User: What surface of the Clostridium DUF3783 domain-containing protein does this minibinder cover?

Target: MLNNQKTVLVYGFSQEQSSVLNSDKYDTVIVSKEMINMKLKDIIDGLRFETFESNSSKEQVVVFNNFTDEELKIMLSIIKGISPNAIKAVVTPTSINWSFKYLVEHLVEEREWYKANAKK

Starting binder: SEKIEKLFLEVLKLLIRAYYNGEDEEEINRALKKIAKKFKVSYEDVVKLFEELIEKVESDDFDEEDKFQLKRLRSKN

The two are predicted to dock like this:
């Protein structure tokens, strides 16, 4: 079941970069490397526990939960100003049960596929 | 430079305040003056940067890579 909480998950940004996204109108959650194996659902629900330390991703990632397309358009434009190569995603009924690490790995594969096929 | 990069981030932060926090024009103008003072740049230059960023945000659309990433995740319900 999708969480109705409007939430932005941020990984791999500096504290200064992440602070740009702070607002009283949604939750901004800094995902640490110790949280990377947590399910998206648990992170959004407010659980905070350390998982096994594993190889962390070097990617900058932003994940949006419960944002409208109009809100996403503005947010994505701001993210491009902060980090134009950041990976951007939304939470779906499928991905909410994935770990953050699995989501990032999936998105990296899709980006590589897109780069290999979009300009040919 | 680091100074210009930090200035840019402060102005981006102000965009969030304008679009999501519901701050009015007077609050935003006061913040622009504080940014100009903090970074020792002219108020007019900070306002110009802020207005250029608003124009970019309002003229932007999802680029093709963003559409691809967002569409694939949404279509896998």
């Amino acid at each position: 079941m999708l969480n109705n909480q409007k939430t932005v998950l941020v990984y791999g940004f500096s504290q200064e970069q992440s602070s740009v996204l702070n607002s009283d109108k949604y939750d901004t959650v800094i995902v640490s490397k110790e949280m990377i194996n947590m399910k998206l659902k648990d992170i959004i629900d407010g659980l905070r526990f350390e998982t096994f330390e594993s190889n962390s991703s070097k990617e900058q990632v932003v994940v949006f939960n419960n944002f409208t397309d109009e809100e996403l358009k503005i947010m994505l434009s701001i993210i491009k100003g902060i980090s134009p190569n950041a990976i951007k995603a939304v939470v779906t009924p499928t991905s909410i049960n994935w770990s953050f690490k699995y989501l990032v790995e999936h998105l990296v594969e899709e980006r590589e596929w897109y780069k290999a096929n979009a300009k040919k | 430079s680091e100074k210009i990069e930090k200035l840019f981030l402060e102005v981006l932060k102000l965009l969030i305040r304008a679009y999501y926090n519901g701050e009015d024009e007077e609050e935003i103008n006061r913040a622009l003056k504080k940014i100009a003072k903090k970074f020792k740049v002219s108020y007019e230059d900070v306002v110009k940067l802020f207005e250029e960023l608003i124009e970019k945000v309002e003229s932007d659309d999802f680029d093709e890579e963003d559409k691809f990433q967002l569409k694939r995740l949404r279509s896998k319900n």

Reply: The binder's first helix covers a hydrophobic patch formed by target Val20, Leu21, Ile74, Met75 and Ile78. Its later helices and loops cross target Leu76, Lys80 and Lys88 and reach toward Glu110 and Tyr114. All structures and binding outcomes here are computed, and none has been checked by experiment.

User: Binder Asp66 touches target Leu76 and forms salt bridges with Lys80 and Lys88, while binder Asn77 has no lasting contact. What does D66L+N77F do?

Reply: Predicted binding is reduced. Leucine keeps target Leu76 and phenylalanine reaches Pro93, but both salt bridges disappear, which is the likely cost.

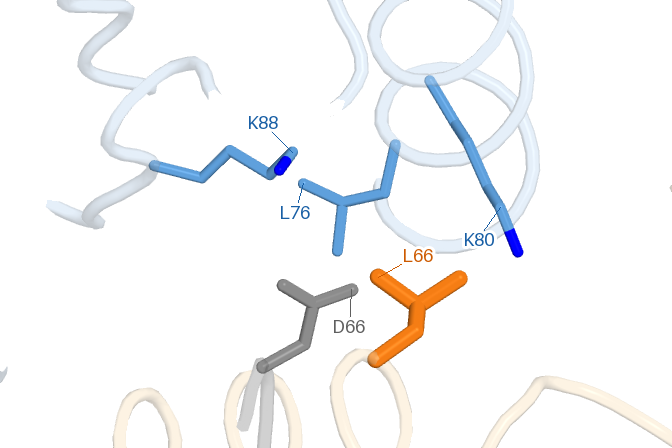
D66L beside target Leu76, Lys80 and Lys88, with the old side chain gray, the new one orange and target residues blue. Each close-up shows one of several predicted models, with close polar atoms joined by dashes; the text follows the consensus of the predictions, so the two can differ.

User: What about L9F+Y20R? Binder Leu9 touches target Glu16 and Val20; binder Tyr20 meets target Tyr26, Ile74 and Met75 and hydrogen-bonds to Glu71's backbone.

Reply: Predicted binding is greatly reduced. The binder cannot be placed reliably, so contacts offer no explanation, and neither mutation can be singled out.

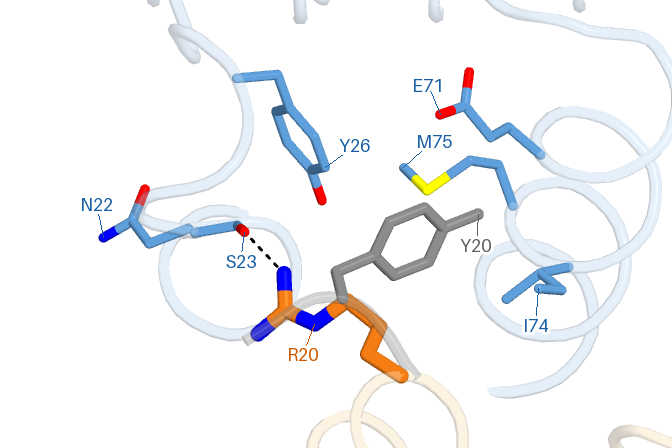
Y20R with target Tyr26, Glu71, Ile74 and Met75.

User: And K6R, where the first helix's lysine rests against target Glu16?

Reply: This variant has reduced predicted binding. Arginine keeps that contact and adds a salt bridge, so the contacts leave the decline unexplained.

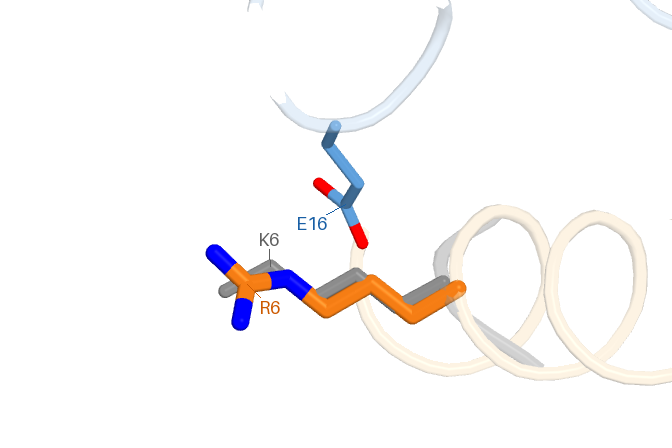
K6R beside target Glu16.

User: How does V57Y+F62L+R74Q fare? The third helix's valine touches target Ile74 and Ser77. In the loops, phenylalanine covers target Leu72, Lys73 and Leu76, and arginine pairs with Asp69.

Reply: Predicted binding is reduced. Tyrosine keeps valine's partners, but leucine loses steady contact and glutamine only grazes target Asp69. Binder Asp60 also loses its hydrogen bonds. Any of these losses could contribute.

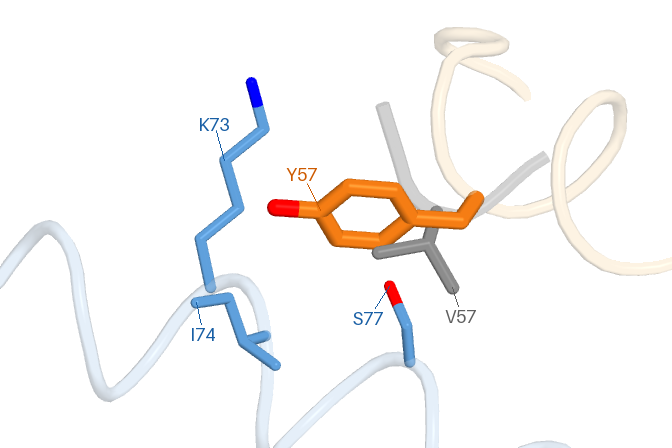
V57Y with target Lys73, Ile74 and Ser77.

User: What does Y20M do? It removes the ring lying against target Tyr26, Glu71, Ile74 and Met75.

Reply: Predicted binding is improved, making this the running best. Methionine touches target Tyr26, Phe67, Glu71 and Met75. A flexible, nonpolar chain may fit this largely hydrophobic site well enough to outweigh the lost hydrogen bond.

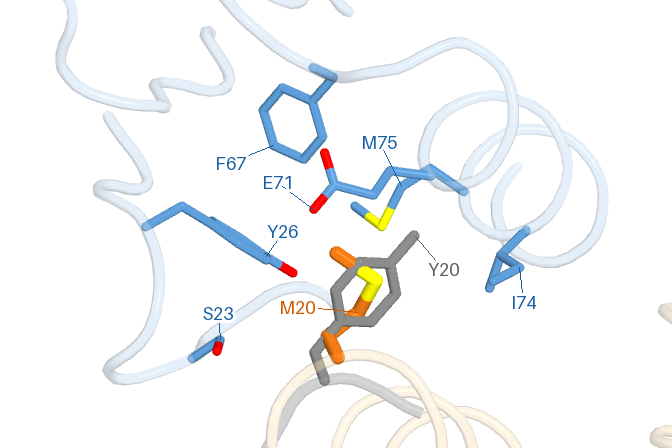
Y20M among target Tyr26, Phe67, Glu71 and Met75.

User: What if Y19F+F68R is added? Binder Tyr19 touches target Ile74, and the fourth helix's Phe68 touches target Glu110, Trp113 and Tyr114.

Reply: The pair improves predicted binding and is carried forward. Phenylalanine keeps target Ile74, arginine keeps only Tyr114, and binder Asp61 gains a salt bridge to target Lys73. Dropping the hydroxyl may suit the nonpolar isoleucine, but the mutations' effects cannot be separated.

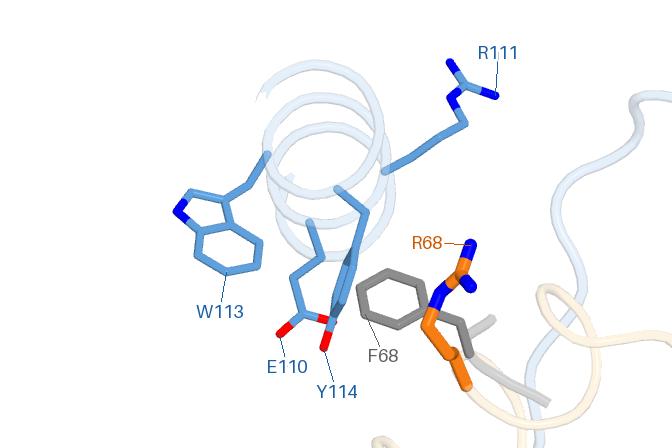
F68R with target Glu110, Trp113 and Tyr114.

User: Binder Lys13 lies against target Ser19 and Val20. Does K13R matter?

Reply: Predicted binding is essentially unchanged, so the running best stands. Arginine touches only target Val20, and one long, positive side chain plausibly substitutes for another.

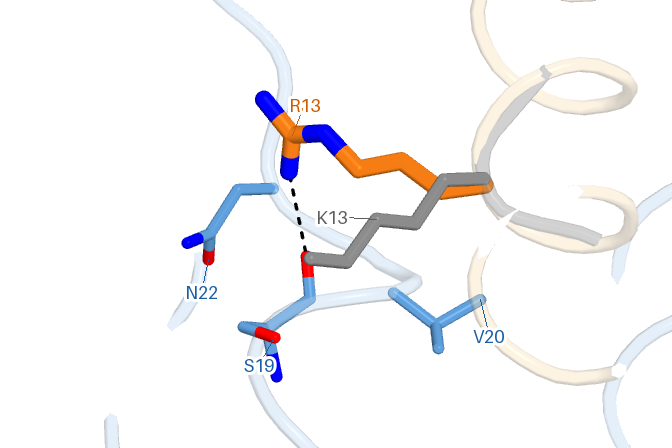
K13R near target Ser19, Val20 and Asn22.

User: And D66W, replacing the aspartate that touches target Leu76 and pairs with Lys80 and Lys88?

Reply: It reduces predicted binding. Tryptophan spreads over target Leu72, Leu76, Lys88, Ala89 and Val90 but, like leucine earlier, forms no salt bridges. Charge pairing appears more valuable here than broader packing.

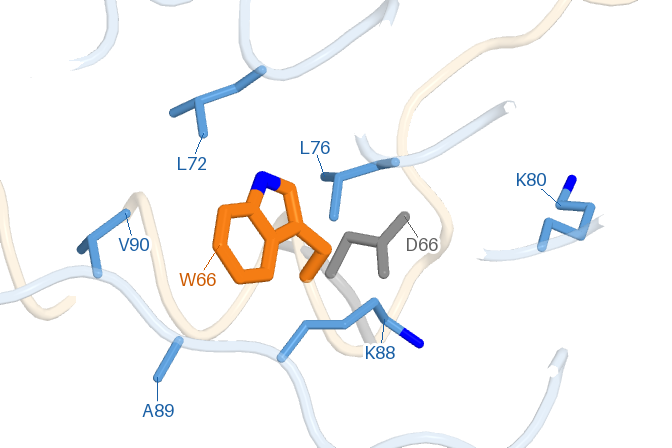
D66W with target Leu76, Lys80, Lys88 and Val90.

User: What about K13V+N21T? The lysine touches target Ser19 and Val20, and the asparagine, further along the first helix, hydrogen-bonds to target Ser23.

Reply: Predicted binding is reduced. Valine keeps target Val20, while threonine trades the hydrogen bond for contact with target Lys25. That trade or the shorter chain at position 13 could be responsible.

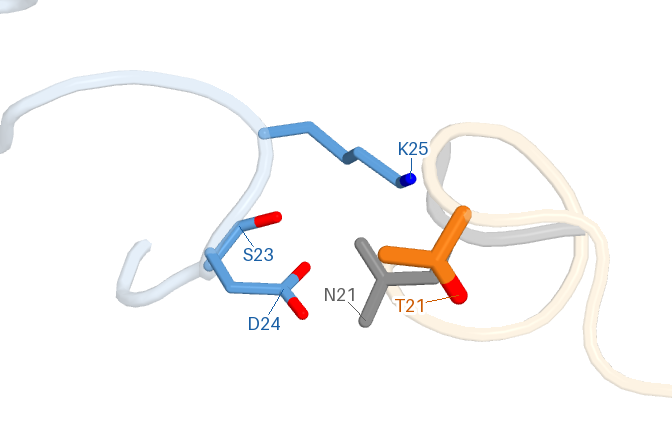
N21T beside target Ser23, Asp24 and Lys25.

User: Binder Arg74 pairs with target Asp69 and touches Val90 and Thr92. What happens with R74H?

Reply: Predicted binding stays about the same, and the mutation is not kept. Histidine finds no stable partner, suggesting this loop's salt bridge contributes little.

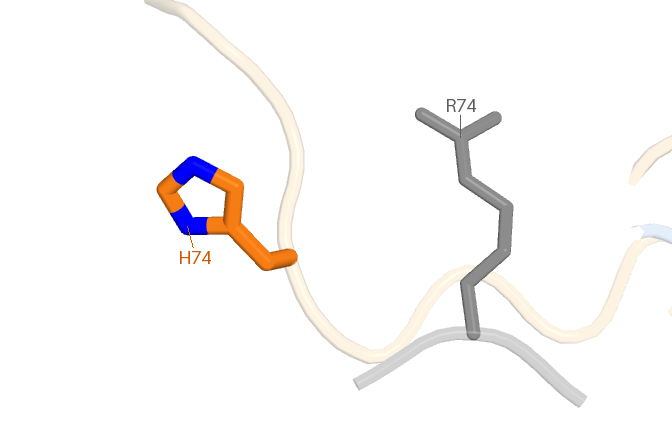
R74H, with the old binder overlaid on the new pose and no target residue near enough to draw.

User: In the running best, binder Arg72 forms a salt bridge with target Glu110. How does R72Y compare?

Reply: It leaves predicted binding about unchanged, so arginine stays. Tyrosine still touches target Glu110 without pairing charges, so this bridge also seems dispensable.

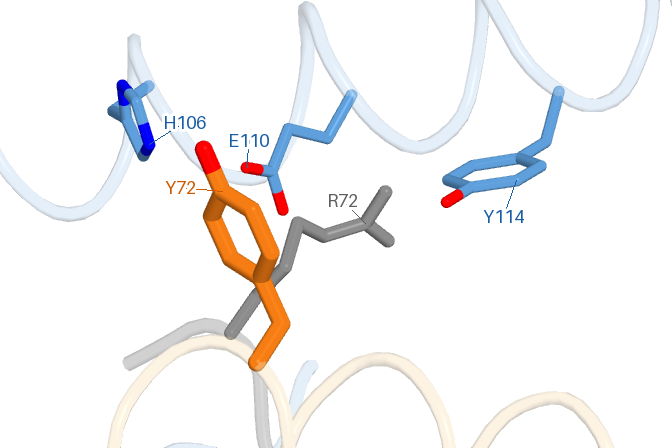
R72Y near target His106, Glu110 and Tyr114.

User: And I16H+R72M? Binder Ile16 sits against target Leu21, Met75 and Ile78, and the arginine pairs with target Glu110.

Reply: Predicted binding is roughly unchanged, and neither is adopted. Histidine keeps target Leu21 and Ile78 and hydrogen-bonds to Tyr26 and Val20's backbone, perhaps offsetting the cost of burying a polar ring. Methionine only brushes the target.

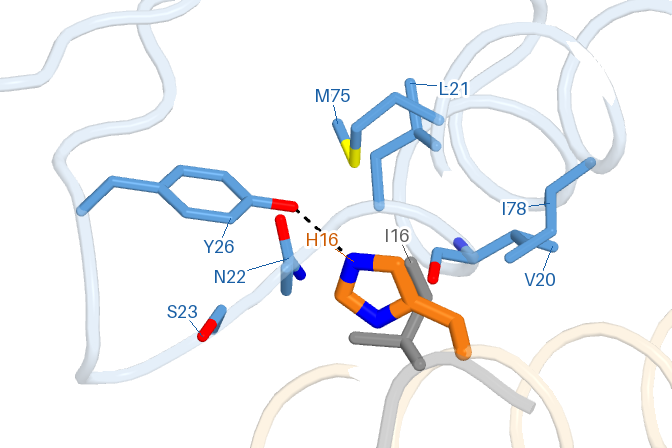
I16H among target Val20, Leu21, Tyr26 and Ile78.

User: What does R74Y do, replacing the arginine against target Asp69, Val90 and Thr92?

Reply: Predicted binding holds level, and the running best stands. Like histidine, tyrosine makes no persistent contact, again implying a tolerant position.

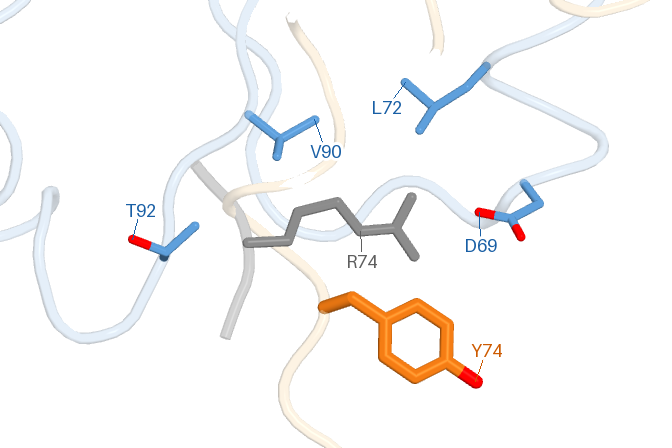
R74Y with target Asp69, Val90 and Thr92.

User: How about L9K, where leucine touches target Glu16 and Val20?

Reply: Predicted binding is sharply reduced. Lysine keeps target Val20 and forms a salt bridge with Glu16, but binder Phe8 and Leu12 lose target Gly81. A charge here may disturb how the helix sits on the hydrophobic patch.

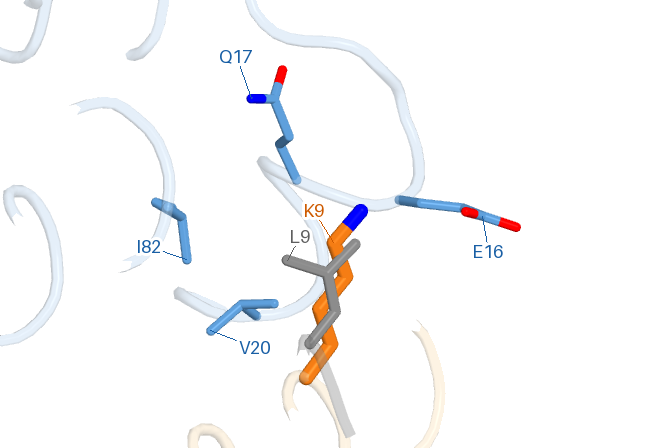
L9K with target Glu16, Gln17, Val20 and Ile82.

User: What of K13L+F19L? The lysine touches target Ser19 and Val20, and the phenylalanine touches target Ile74.

Reply: This variant greatly reduces predicted binding. The leucines still reach target Val20 and Ile74, though binder Ile16 loses target Leu21 and binder Asp61 loses its salt bridge. Removing the ring or the charge may matter, but the contacts hardly explain so large a drop.

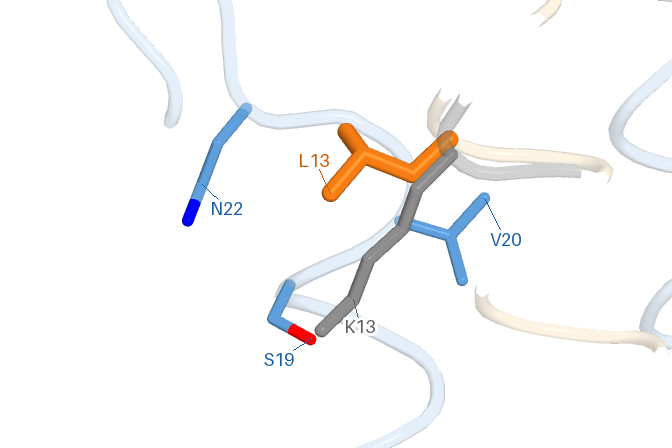
K13L near target Ser19, Val20 and Asn22.

User: And N21D+R72M+L73P? The asparagine hydrogen-bonds to target Ser23 and the arginine pairs with Glu110. The leucine touches target Ala89 and Leu103, and its backbone hydrogen-bonds to Thr92.

Reply: Predicted binding is improved, and all three join the running best. Aspartate keeps the hydrogen bond and also rests against target Ser23, while methionine and proline merely skim the surface. Binder Gln69 and Leu70 gain contacts with target Lys88. Proline may stiffen the loop, or aspartate may suit the serine better, but no variant isolates either.

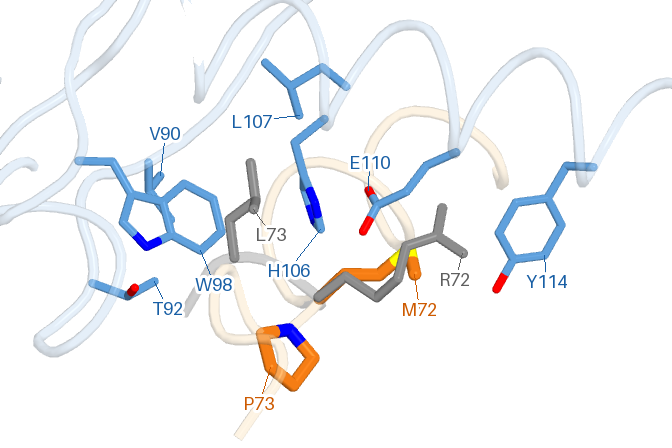
L73P+R72M near target Thr92, His106 and Glu110.

User: Binder Ser59, in the third helix, has no regular target partner. What does S59T do?

Reply: Predicted binding is effectively unchanged, so serine stays. Threonine has no partner either, which probably explains the indifference.

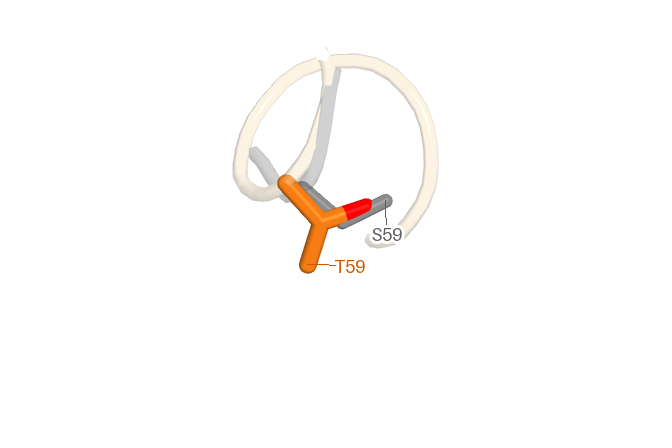
S59T, with no target residue near enough to draw.

User: Which design is best overall?

Reply: The one carrying Y19F+Y20M+N21D+F68R+R72M+L73P, whose predicted binding is greatly improved over the start and whose interface is modelled with confidence.

Final binder: SEKIEKLFLEVLKLLIRAFMDGEDEEEINRALKKIAKKFKVSYEDVVKLFEELIEKVESDDFDEEDKRQLKMPRSKN

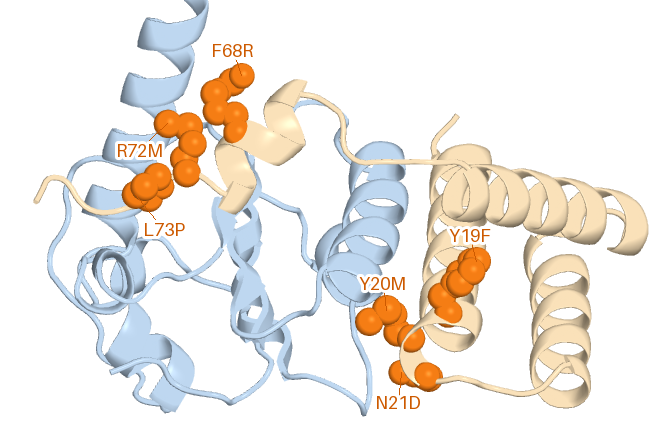
The final complex, with the target pale blue, the binder pale orange and side chains that differ from the start as orange spheres.

User: What does this target want from a binder?

Reply: The predictions favor a mostly nonpolar helix face over target Val20, Ile74, Met75 and Ile78. On the binder, that means leucine at 9 and methionine at 20, both supported by single mutations. Position 13 accepts lysine or arginine. Combined mutations suggest, less firmly, an aromatic ring at 19, isoleucine or a hydrogen-bonding histidine at 16, and a partner for target Ser23 at 21.

Further along, the predictions favor binder Asp66 for pairing with target Lys80 and Lys88, and possibly binder Phe62 against target Leu76. Binder positions 72 and 74 seem tolerant, and their salt bridges expendable.

They argue against lysine at 9, arginine at 6, hydrophobic replacements at 66 and, tentatively, arginine at 20 or aliphatic residues at 13. An added salt bridge or a broader contact does not by itself ensure better predicted binding.